Mutations in a nanobody modelled against a gammaproteobacterial outer membrane protein

The target was an outer membrane protein from Gammaproteobacteria. The site examined comprised a helical face, neighbouring strands and a charged loop.

Target sequence: MKKLFAAAIFLSVIPNAYALSHGDTATLKEGTFNCKKLTDFYEMISYIQDKDQQGMMGLITSGKCRLLKESMTVEIQNVDDKGFVFFITPGGHGGWSATQFFKE

Starting nanobody: QVQLVESGGGLVQAGASLRLSCAASGSIDDSDIAAMGWYRQAPGKQRELVAAIFIPIGEYNYADSVKGRFTISRDRAKNMVYLQMNSLKPEDTAVYYCNFLIRRRGQLNFSWGQGTQVTVSS

Modelled complex:
């Protein structure tokens, strides 16, 4: 971070680790997931935290979510103040993720 | 740390109503809450999302099996979430869990209650 902009980013970074905005190109980390609907994403978060592999696989095999085998660069469409992120792939498909799943 | 306590479960006849309540205690700021929801799990089945409120977008979502019968609501001042369950069916028998999805330091994490039993007899 630049010296002057480090002070501004420090104020932004104190409340969270990432600053993503509409129109940004950002990279999803490999080993993370994204989902077609926000409700699917919500359910997947719960399965991951509970280490419920059957639940996670159910969402993946049904096509509601996918697990990234490698990082993926996407365009950010919406980032809310609660950390939900809607993005578009280069192929034009939308997905839901969270700020914590993006590379810094 | 946030602790969630459900109440309002019980044994009822088909067609009856119940209202579940979920109280959040501990250090919680309303601005940190990203979503609130109710899940249910019957013996031998996977847990199922019943209803959720997504705070930033103001979206309410329901499982197809409960649409028109169940209503999720919140009391912001008390950090409470409710599930009004009308026209109960034997298929609604399950342990019901509330959860809050909380954003702190850029991380989204669930807090879960211990669950409350709802049993609907035919």
């Amino acid at each position: 971070m630049k010296k002057l902009f480090a002070a501004a980013i420090f104020l932004s970074v104190i409340p969270n680790a990432y600053a993503l905005s509409h129109g940004d190109t950002a990279t999803l980390k490999e080993g993370t997931f994204n989902c077609k609907k926000l409700t699917d994403f919500y359910e997947m978060i719960s399965y991951i935290q509970d280490k419920d592999q059957q639940g996670m696989m159910g969402l993946i095999t049904s096509g509601k979510c996918r697990l990234l085998k490698e990082s993926m660069t996407v365009e950010i469409q919406n980032v809310d103040d609660k950390g939900f992120v809607f993005f578009i792939t280069p192929g034009g498909h939308g997905g839901w993720s969270a700020t914590q799943f993006f590379k810094e | 740390q946030v602790q969630l306590v459900e109440s309002g479960g019980g044994l009822v006849q088909a067609g009856a109503s119940l209202r579940l309540s979920c109280a959040a205690s501990g250090s919680i700021d309303d601005s940190d809450i990203a979503a609130m929801g109710w899940y249910r799990q019957a013996p031998g089945k996977q847990r199922e999302l019943v209803a959720a409120i997504f705070i930033p977008i103001g979206e309410y979502n329901y499982a197809d099996s409960v649409k028109g019968r169940f209503t999720i609501s919140r009391d912001r001042a008390k950090n409470m979430v409710y599930l009004q369950m009308n026209s109960l069916k034997p298929e609604d028998t399950a342990v019901y869990y509330c959860n809050f999805l909380i954003r702190r330091r850029g991380q989204l994490n669930f807090s879960w209650g211990q669950g409350t039993q709802v049993t609907v007899s035919s």

All structures and binding effects described here were computed, and none was measured experimentally. Residues are numbered sequentially along each chain, without an antibody numbering scheme. Mutations always refer to the nanobody, whose binding loops are CDR1, CDR2 and CDR3. Each variant was made from the current lead and compared with it. The first lead was the starting nanobody, which had no reliably modelled position on the target.

(1) F54H+N99H+R105K was predicted to impair binding. Histidine replaced a hydrophobic ring in CDR2 and an amide in CDR3, while position 105 kept its positive charge. Neither variant nor lead docked convincingly, so contacts could not explain the difference.

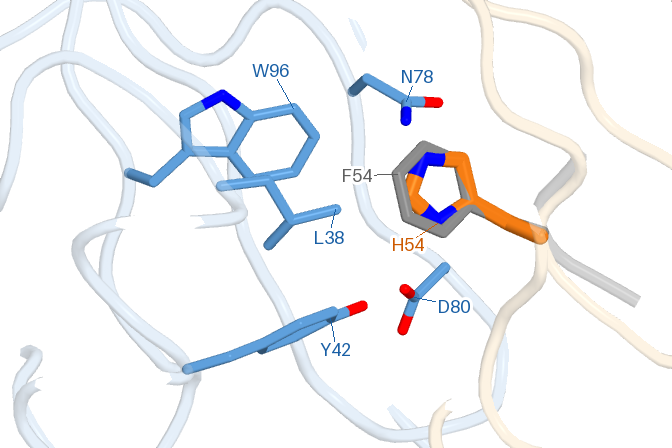
F54H near target Leu38, Tyr42 and Trp96, with the old binder laid onto the new pose, the old side chain in gray, the new in orange and target residues in blue. Throughout, dashed lines are the polar contacts of just the one model drawn; the text counts only contacts that most of the models share.

(2) D30G+F54R+R105K was also predicted to bind more weakly. It removed an acid from CDR1 and put a long, basic side chain in place of the CDR2 phenylalanine. The added positive charge brought no defined interface.

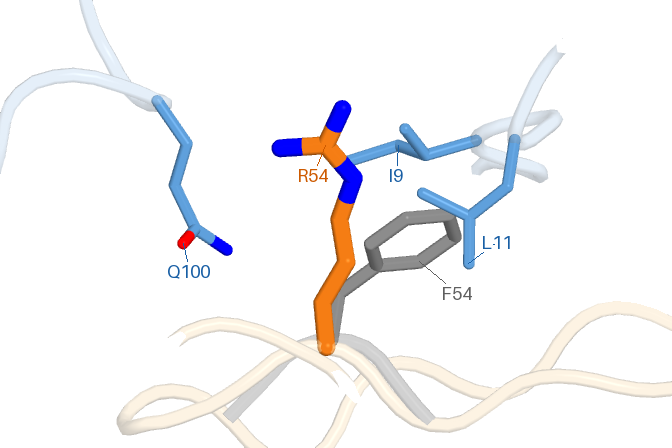
F54R with target Ile9, Leu11 and Gln100, the old binder overlaid on the new pose.

(3) A35G+R103I+R105D was a poorer predicted binder. CDR1 lost a methyl group, and two CDR3 arginines gave way to a hydrophobic residue and an acid. Shifting the charge in this opposite direction left the pose equally unresolved.

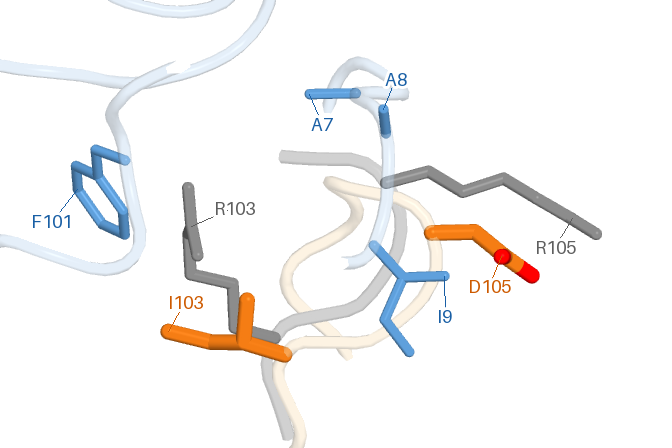
R103I+R105D near target Ala7, Ala8, Ile9 and Phe101, the old binder overlaid on the new pose.

(4) I57L+L108S+N109R was predicted to be damaging. An exchange of isomers in CDR2 accompanied a smaller, polar residue and a new positive charge in CDR3. Without a dependable pose, their effects could not be traced.

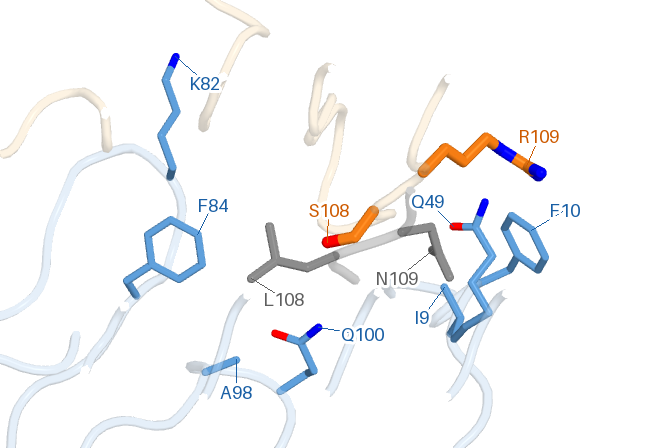
L108S+N109R with target Gln49, Phe84, Ala98 and Gln100.

(5) F54E+N61F+L108T was predicted to bind worse. CDR2 traded its ring at position 54 for an acid and acquired a ring at 61, while CDR3 lost hydrophobic bulk. The placement on the target remained uncertain.

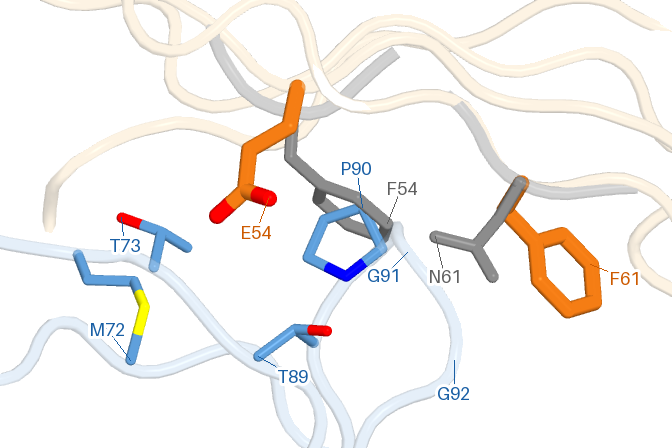
F54E+N61F near target Met72, Thr73, Thr89 and Pro90, the old binder overlaid on the new pose.

(6) For F54L+N99F+F110I, weaker binding was predicted. Aliphatic side chains replaced phenylalanines in CDR2 and CDR3, and position 99 lost its hydrogen-bonding amide. All the new residues were hydrophobic, but no credible complex emerged.

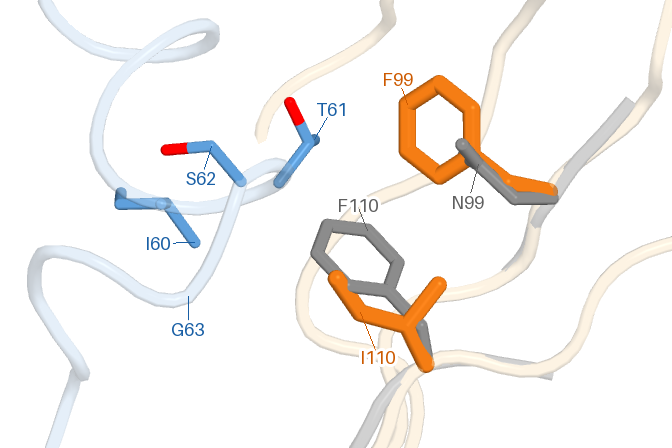
N99F+F110I near target Ile60, Thr61 and Ser62, the old binder overlaid on the new pose.

(7) I33L+A34R+I57V was predicted to impair binding. It placed a large, charged residue in CDR1, with conservative aliphatic exchanges beside it and in CDR2. Again there were no trustworthy contacts to interpret.

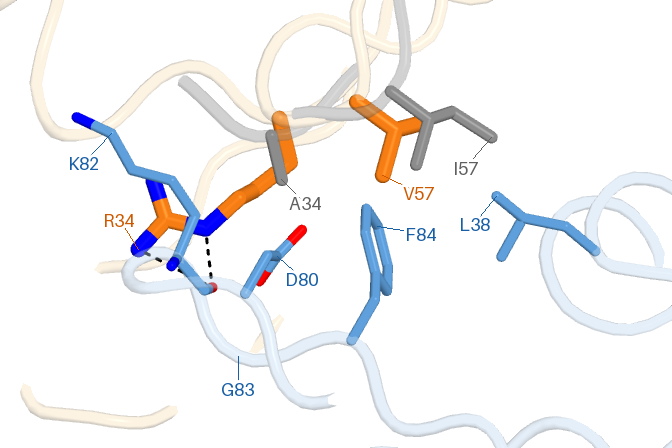
A34R+I57V with target Leu38, Asp80, Lys82 and Phe84.

(8) F54M+P56E was a poorer predicted binder. CDR2 exchanged an aromatic ring for a flexible thioether and a rigid proline for an acid. Removing the proline in this way did not settle the nanobody on the target.

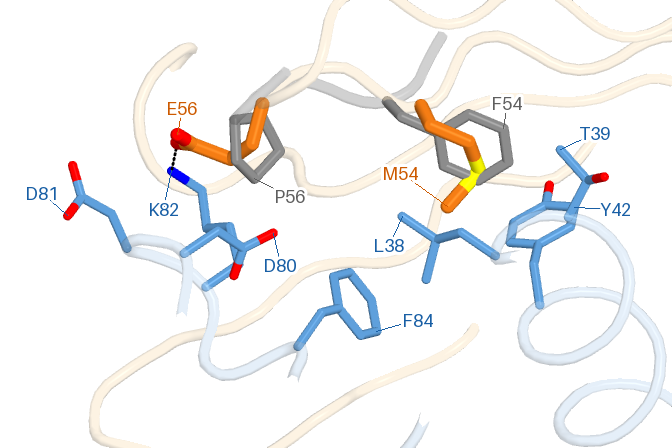
F54M+P56E beside target Leu38, Tyr42, Asp80, Asp81 and Phe84.

(9) G106N+N109H was predicted to be damaging. CDR3 lost a flexible glycine and gained an imidazole further along. The docking stayed ambiguous, leaving the cause unknown.

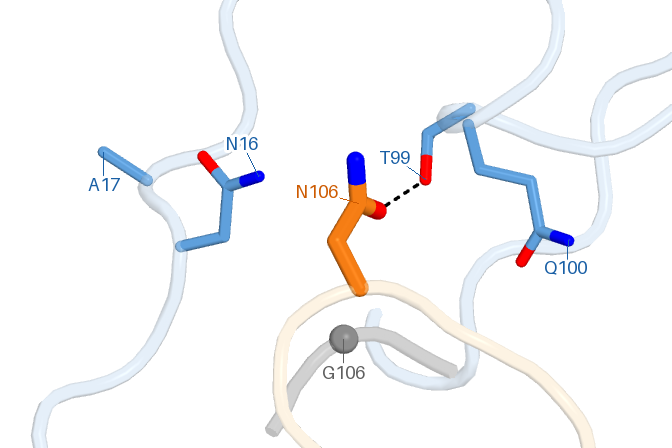
G106N near target Asn16, Ala17, Thr99 and Gln100.

(10) F54N+R105K+F110Q was predicted to bind worse. Polar amides replaced phenylalanines in CDR2 and CDR3, reducing the hydrophobic surface available for burial, although no reliable pose showed whether this mattered. The starting nanobody remained the current lead.

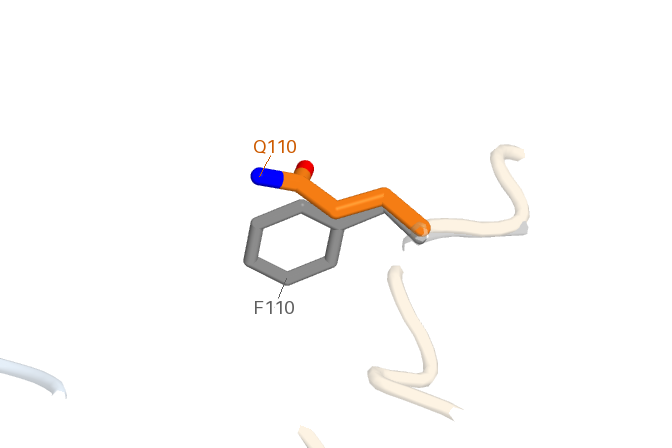
F110Q with the old binder overlaid on the new pose and no target residue near enough to draw.

(11) P56G+I57L+N109Q was predicted to bind far more tightly and became the current lead. Where the previous lead had no defined interface, Leu57 in CDR2 now rested against the target's Asp80 and Trp96. The nanobody's Gly56 grazed target Asp80, Asp81 and Lys82, and its Gln109 in CDR3 lightly touched target Gln49. Glycine may have let CDR2 bend around the charged loop and present leucine to the tryptophan ring. No mutation was isolated, however, and I57L had not been enough with its different partners in variant 4.

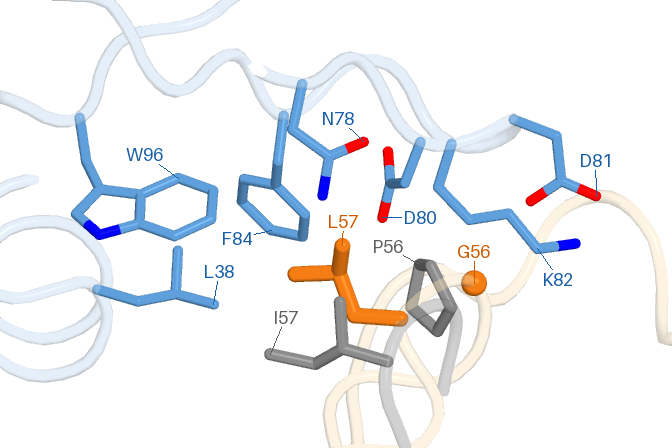
P56G+I57L beside target Asp80, Asp81, Lys82 and Trp96.

(12) F54Y+N99D was predicted to be severely damaging. In the current lead, Phe54 of CDR2 nestled among the target's Leu38, Thr39, Tyr42 and Phe84, while Asn99 of CDR3 lay against that same tyrosine and hydrogen-bonded to it. The variant had no reliable pose. An added hydroxyl may have been hard to accommodate in the largely hydrophobic patch, or a charge at position 99 may have been costly to bury. Either mutation could have been responsible.

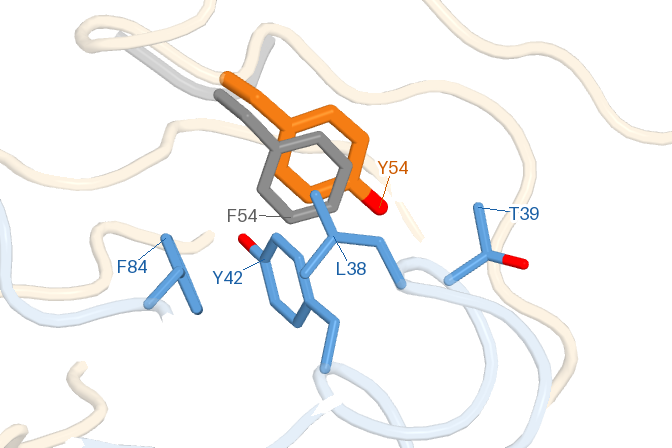
F54Y among target Leu38, Thr39, Tyr42 and Phe84.

(13) G56E+R103L was a much poorer predicted binder. The lead's Gly56 had skirted the target's charged loop. Its Arg103, in CDR3, had lain along target Lys82 and hydrogen-bonded to that residue's backbone and to target Gln100. The variant no longer docked convincingly. Leucine cannot make those side-chain hydrogen bonds, and glutamate may have been crowded or repelled near target Asp80 and Asp81.

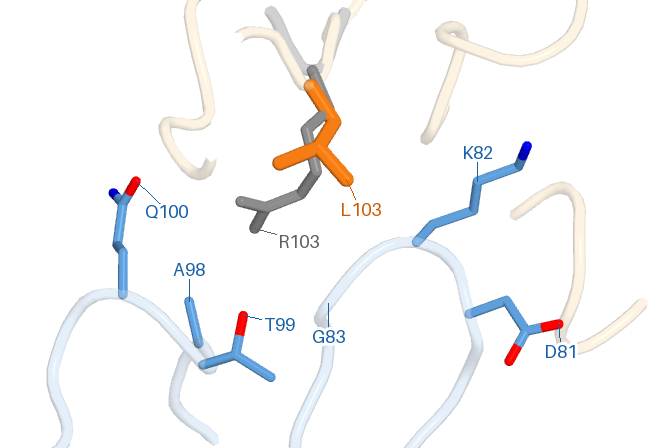
R103L near target Lys82, Gly83, Thr99 and Gln100.

(14) D32V+G37R+F54S was predicted to bind far more weakly. In CDR1 of the lead, Asp32 had only brushed target Lys82, whereas the backbone of Gly37 had hydrogen-bonded to target Tyr42. A defined pose was lost with these mutations. Arginine plausibly crowded that close approach to the tyrosine, and serine was probably too small and polar to cover the patch that the nanobody's Phe54 had occupied.

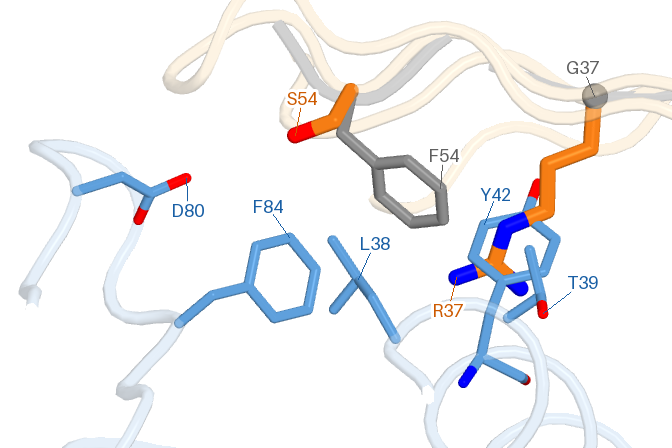
G37R+F54S near target Leu38, Thr39, Tyr42 and Phe84, the variant overlaid on the earlier design's pose.

(15) N61T+Q107I was predicted to improve binding and was carried forward as the current lead. Thr61 in CDR2 sat against target Thr39, as asparagine had. In CDR3, Gln107 had hydrogen-bonded to target Gln100, and Ile107 packed against that residue instead. The nanobody's Arg103 also lost its hydrogen bond to the backbone of target Lys82. Better nonpolar packing by the two branched side chains may have outweighed the lost bonds, since exposed hydrogen bonds compete with water and often contribute little. The gain could not be assigned to either mutation alone.

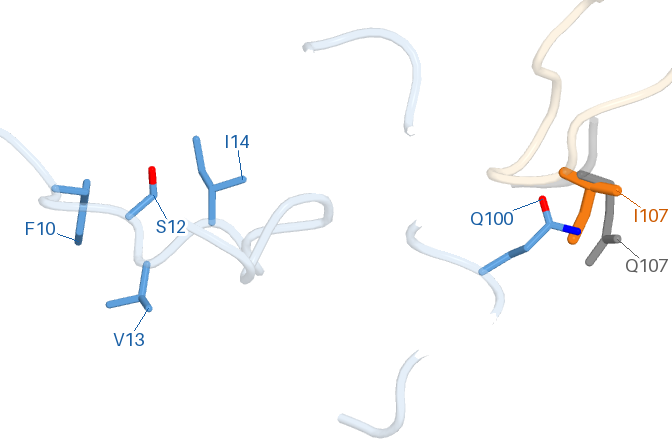
Q107I with target Phe10, Ser12, Val13, Ile14 and Gln100.

(16) I102L+R104L was predicted to be tolerated, leaving binding about the same. Neither CDR3 position made steady contact with the target before or after mutation, which probably explained why even the loss of a charge mattered little. The backbone of the nanobody's Ile33 gained a hydrogen bond to target Lys82 without evident benefit. The current lead was retained.

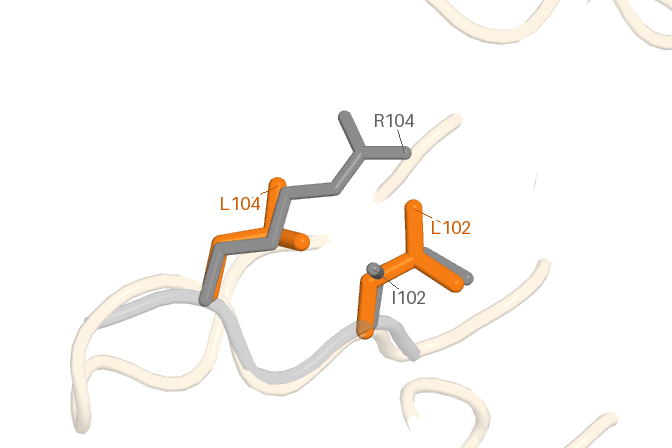
I102L+R104L, with no target residue near enough to draw.

(17) D30S+R103N was predicted to impair binding. Position 30 in CDR1 touched target Lys82 only lightly as either residue. In the current lead, Arg103 lay across target Lys82 and Gly83 and hydrogen-bonded to target Thr99, while the shorter Asn103 bonded only to the Lys82 backbone. The nanobody's Ile107 also stopped packing against target Gln100, as did its Leu108 against target Phe84. This suggested that arginine's reach helped seat the rest of CDR3, although D30S could have contributed.

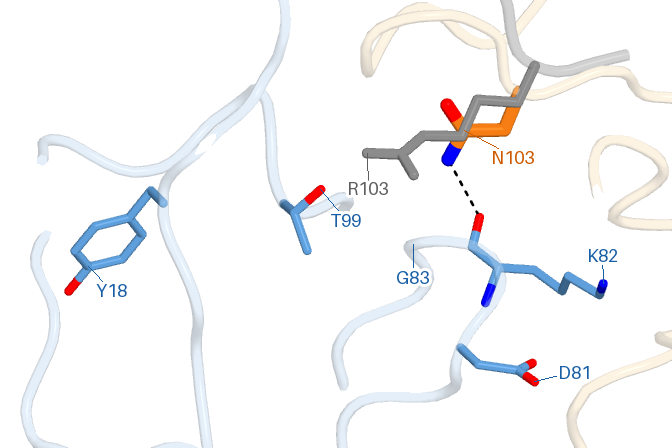
R103N beside target Tyr18, Lys82, Gly83 and Thr99.

(18) D30S+I55V+R103N was likewise predicted to bind worse than the current lead. Ser30 had no steady contact, and Val55 in CDR2 merely grazed target Lys82, against which the larger isoleucine had packed. Asn103 again bonded to that lysine's backbone in place of arginine's wider contacts, and packing by the nanobody's Ile107 and Leu108 was again lost. The repetition pointed to the mutations shared with variant 17, leaving the separate cost of I55V unclear.

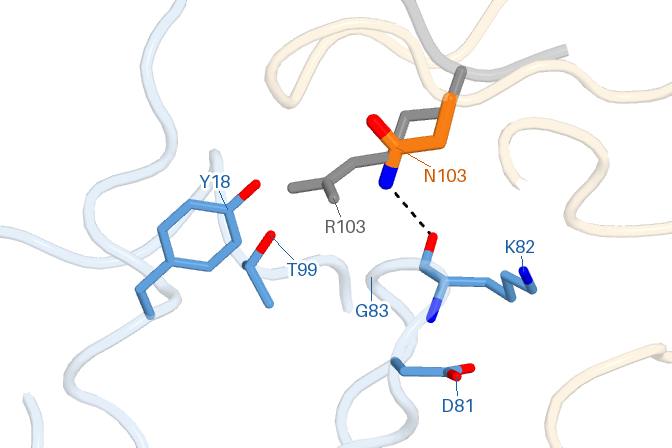
R103N with target Asp81, Lys82, Gly83 and Thr99.

(19) F54M+L101I was predicted to be highly damaging. The lead's Phe54 covered target Leu38, Thr39, Tyr42 and Phe84, and its Leu101, in CDR3, met target Tyr42, Ile45 and Phe84. Although both replacements were hydrophobic, the variant could not be placed reliably. Methionine lacks a flat ring and isoleucine branches closer to the backbone than leucine, so the patch probably required a particular shape at one or both positions.

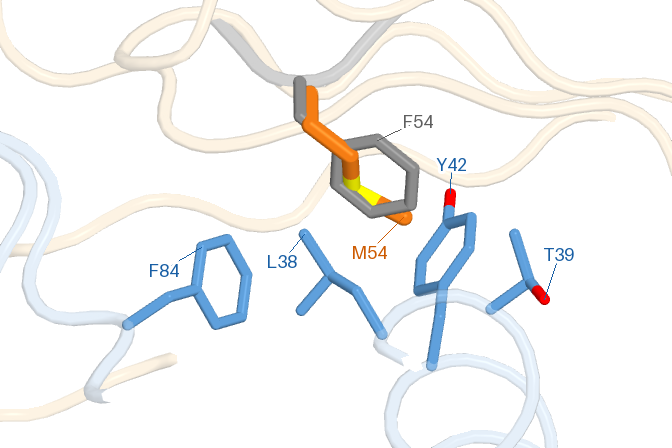
F54M among target Leu38, Thr39, Tyr42 and Phe84.

The best design overall was variant 15, which carried P56G+I57L+N61T+Q107I+N109Q. It had a confidently modelled interface and was predicted to bind far better than the starting nanobody.

Final nanobody: QVQLVESGGGLVQAGASLRLSCAASGSIDDSDIAAMGWYRQAPGKQRELVAAIFIGLGEYTYADSVKGRFTISRDRAKNMVYLQMNSLKPEDTAVYYCNFLIRRRGILQFSWGQGTQVTVSS

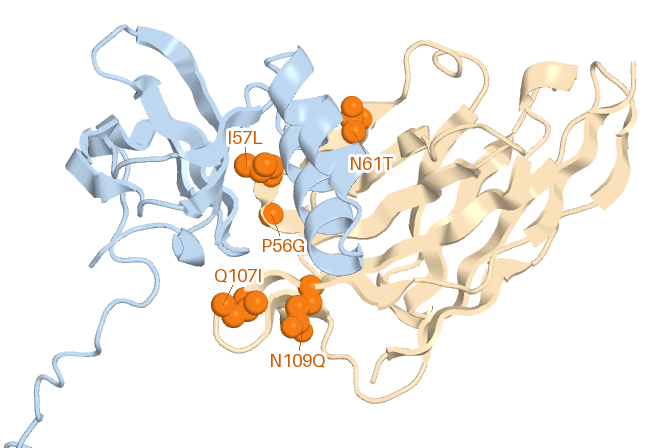
The whole final complex, with the target in pale blue, the nanobody in pale orange and side chains that differ from the start as orange spheres.

The predictions favored close hydrophobic packing around the target's Tyr42 and Phe84. The nanobody supplied a phenylalanine at 54 and a leucine at 101 against both rings, with Ala35 and Phe110 against the tyrosine and Ala34 and Leu108 against the phenylalanine. Its neutral Asn99 hydrogen-bonded to the tyrosine. Framework residues, which were never varied, extended the interface along the helix: the nanobody's Tyr39 and Leu49 met target Tyr42 and Glu43, and its Arg47 hydrogen-bonded to target Ser46 and formed a salt bridge with target Asp50.

Around this core, the predictions favored Gly56 and Leu57 in CDR2, beside the target's charged loop and Trp96, and a long hydrogen-bond donor, arginine, at 103 to span target Lys82 to Thr99. The better designs also kept Ile55 against target Lys82, and the best placed branched side chains at 61 and 107 against target Thr39 and Gln100. Nanobody positions 102 and 104 appeared permissive. The predictions argued against replacing Phe54, reshaping Leu101, shortening Arg103, adding bulk at Gly37, or introducing acids at 56 or 99. Because every variant combined mutations, these preferences remained inferences from grouped changes and modelled contacts.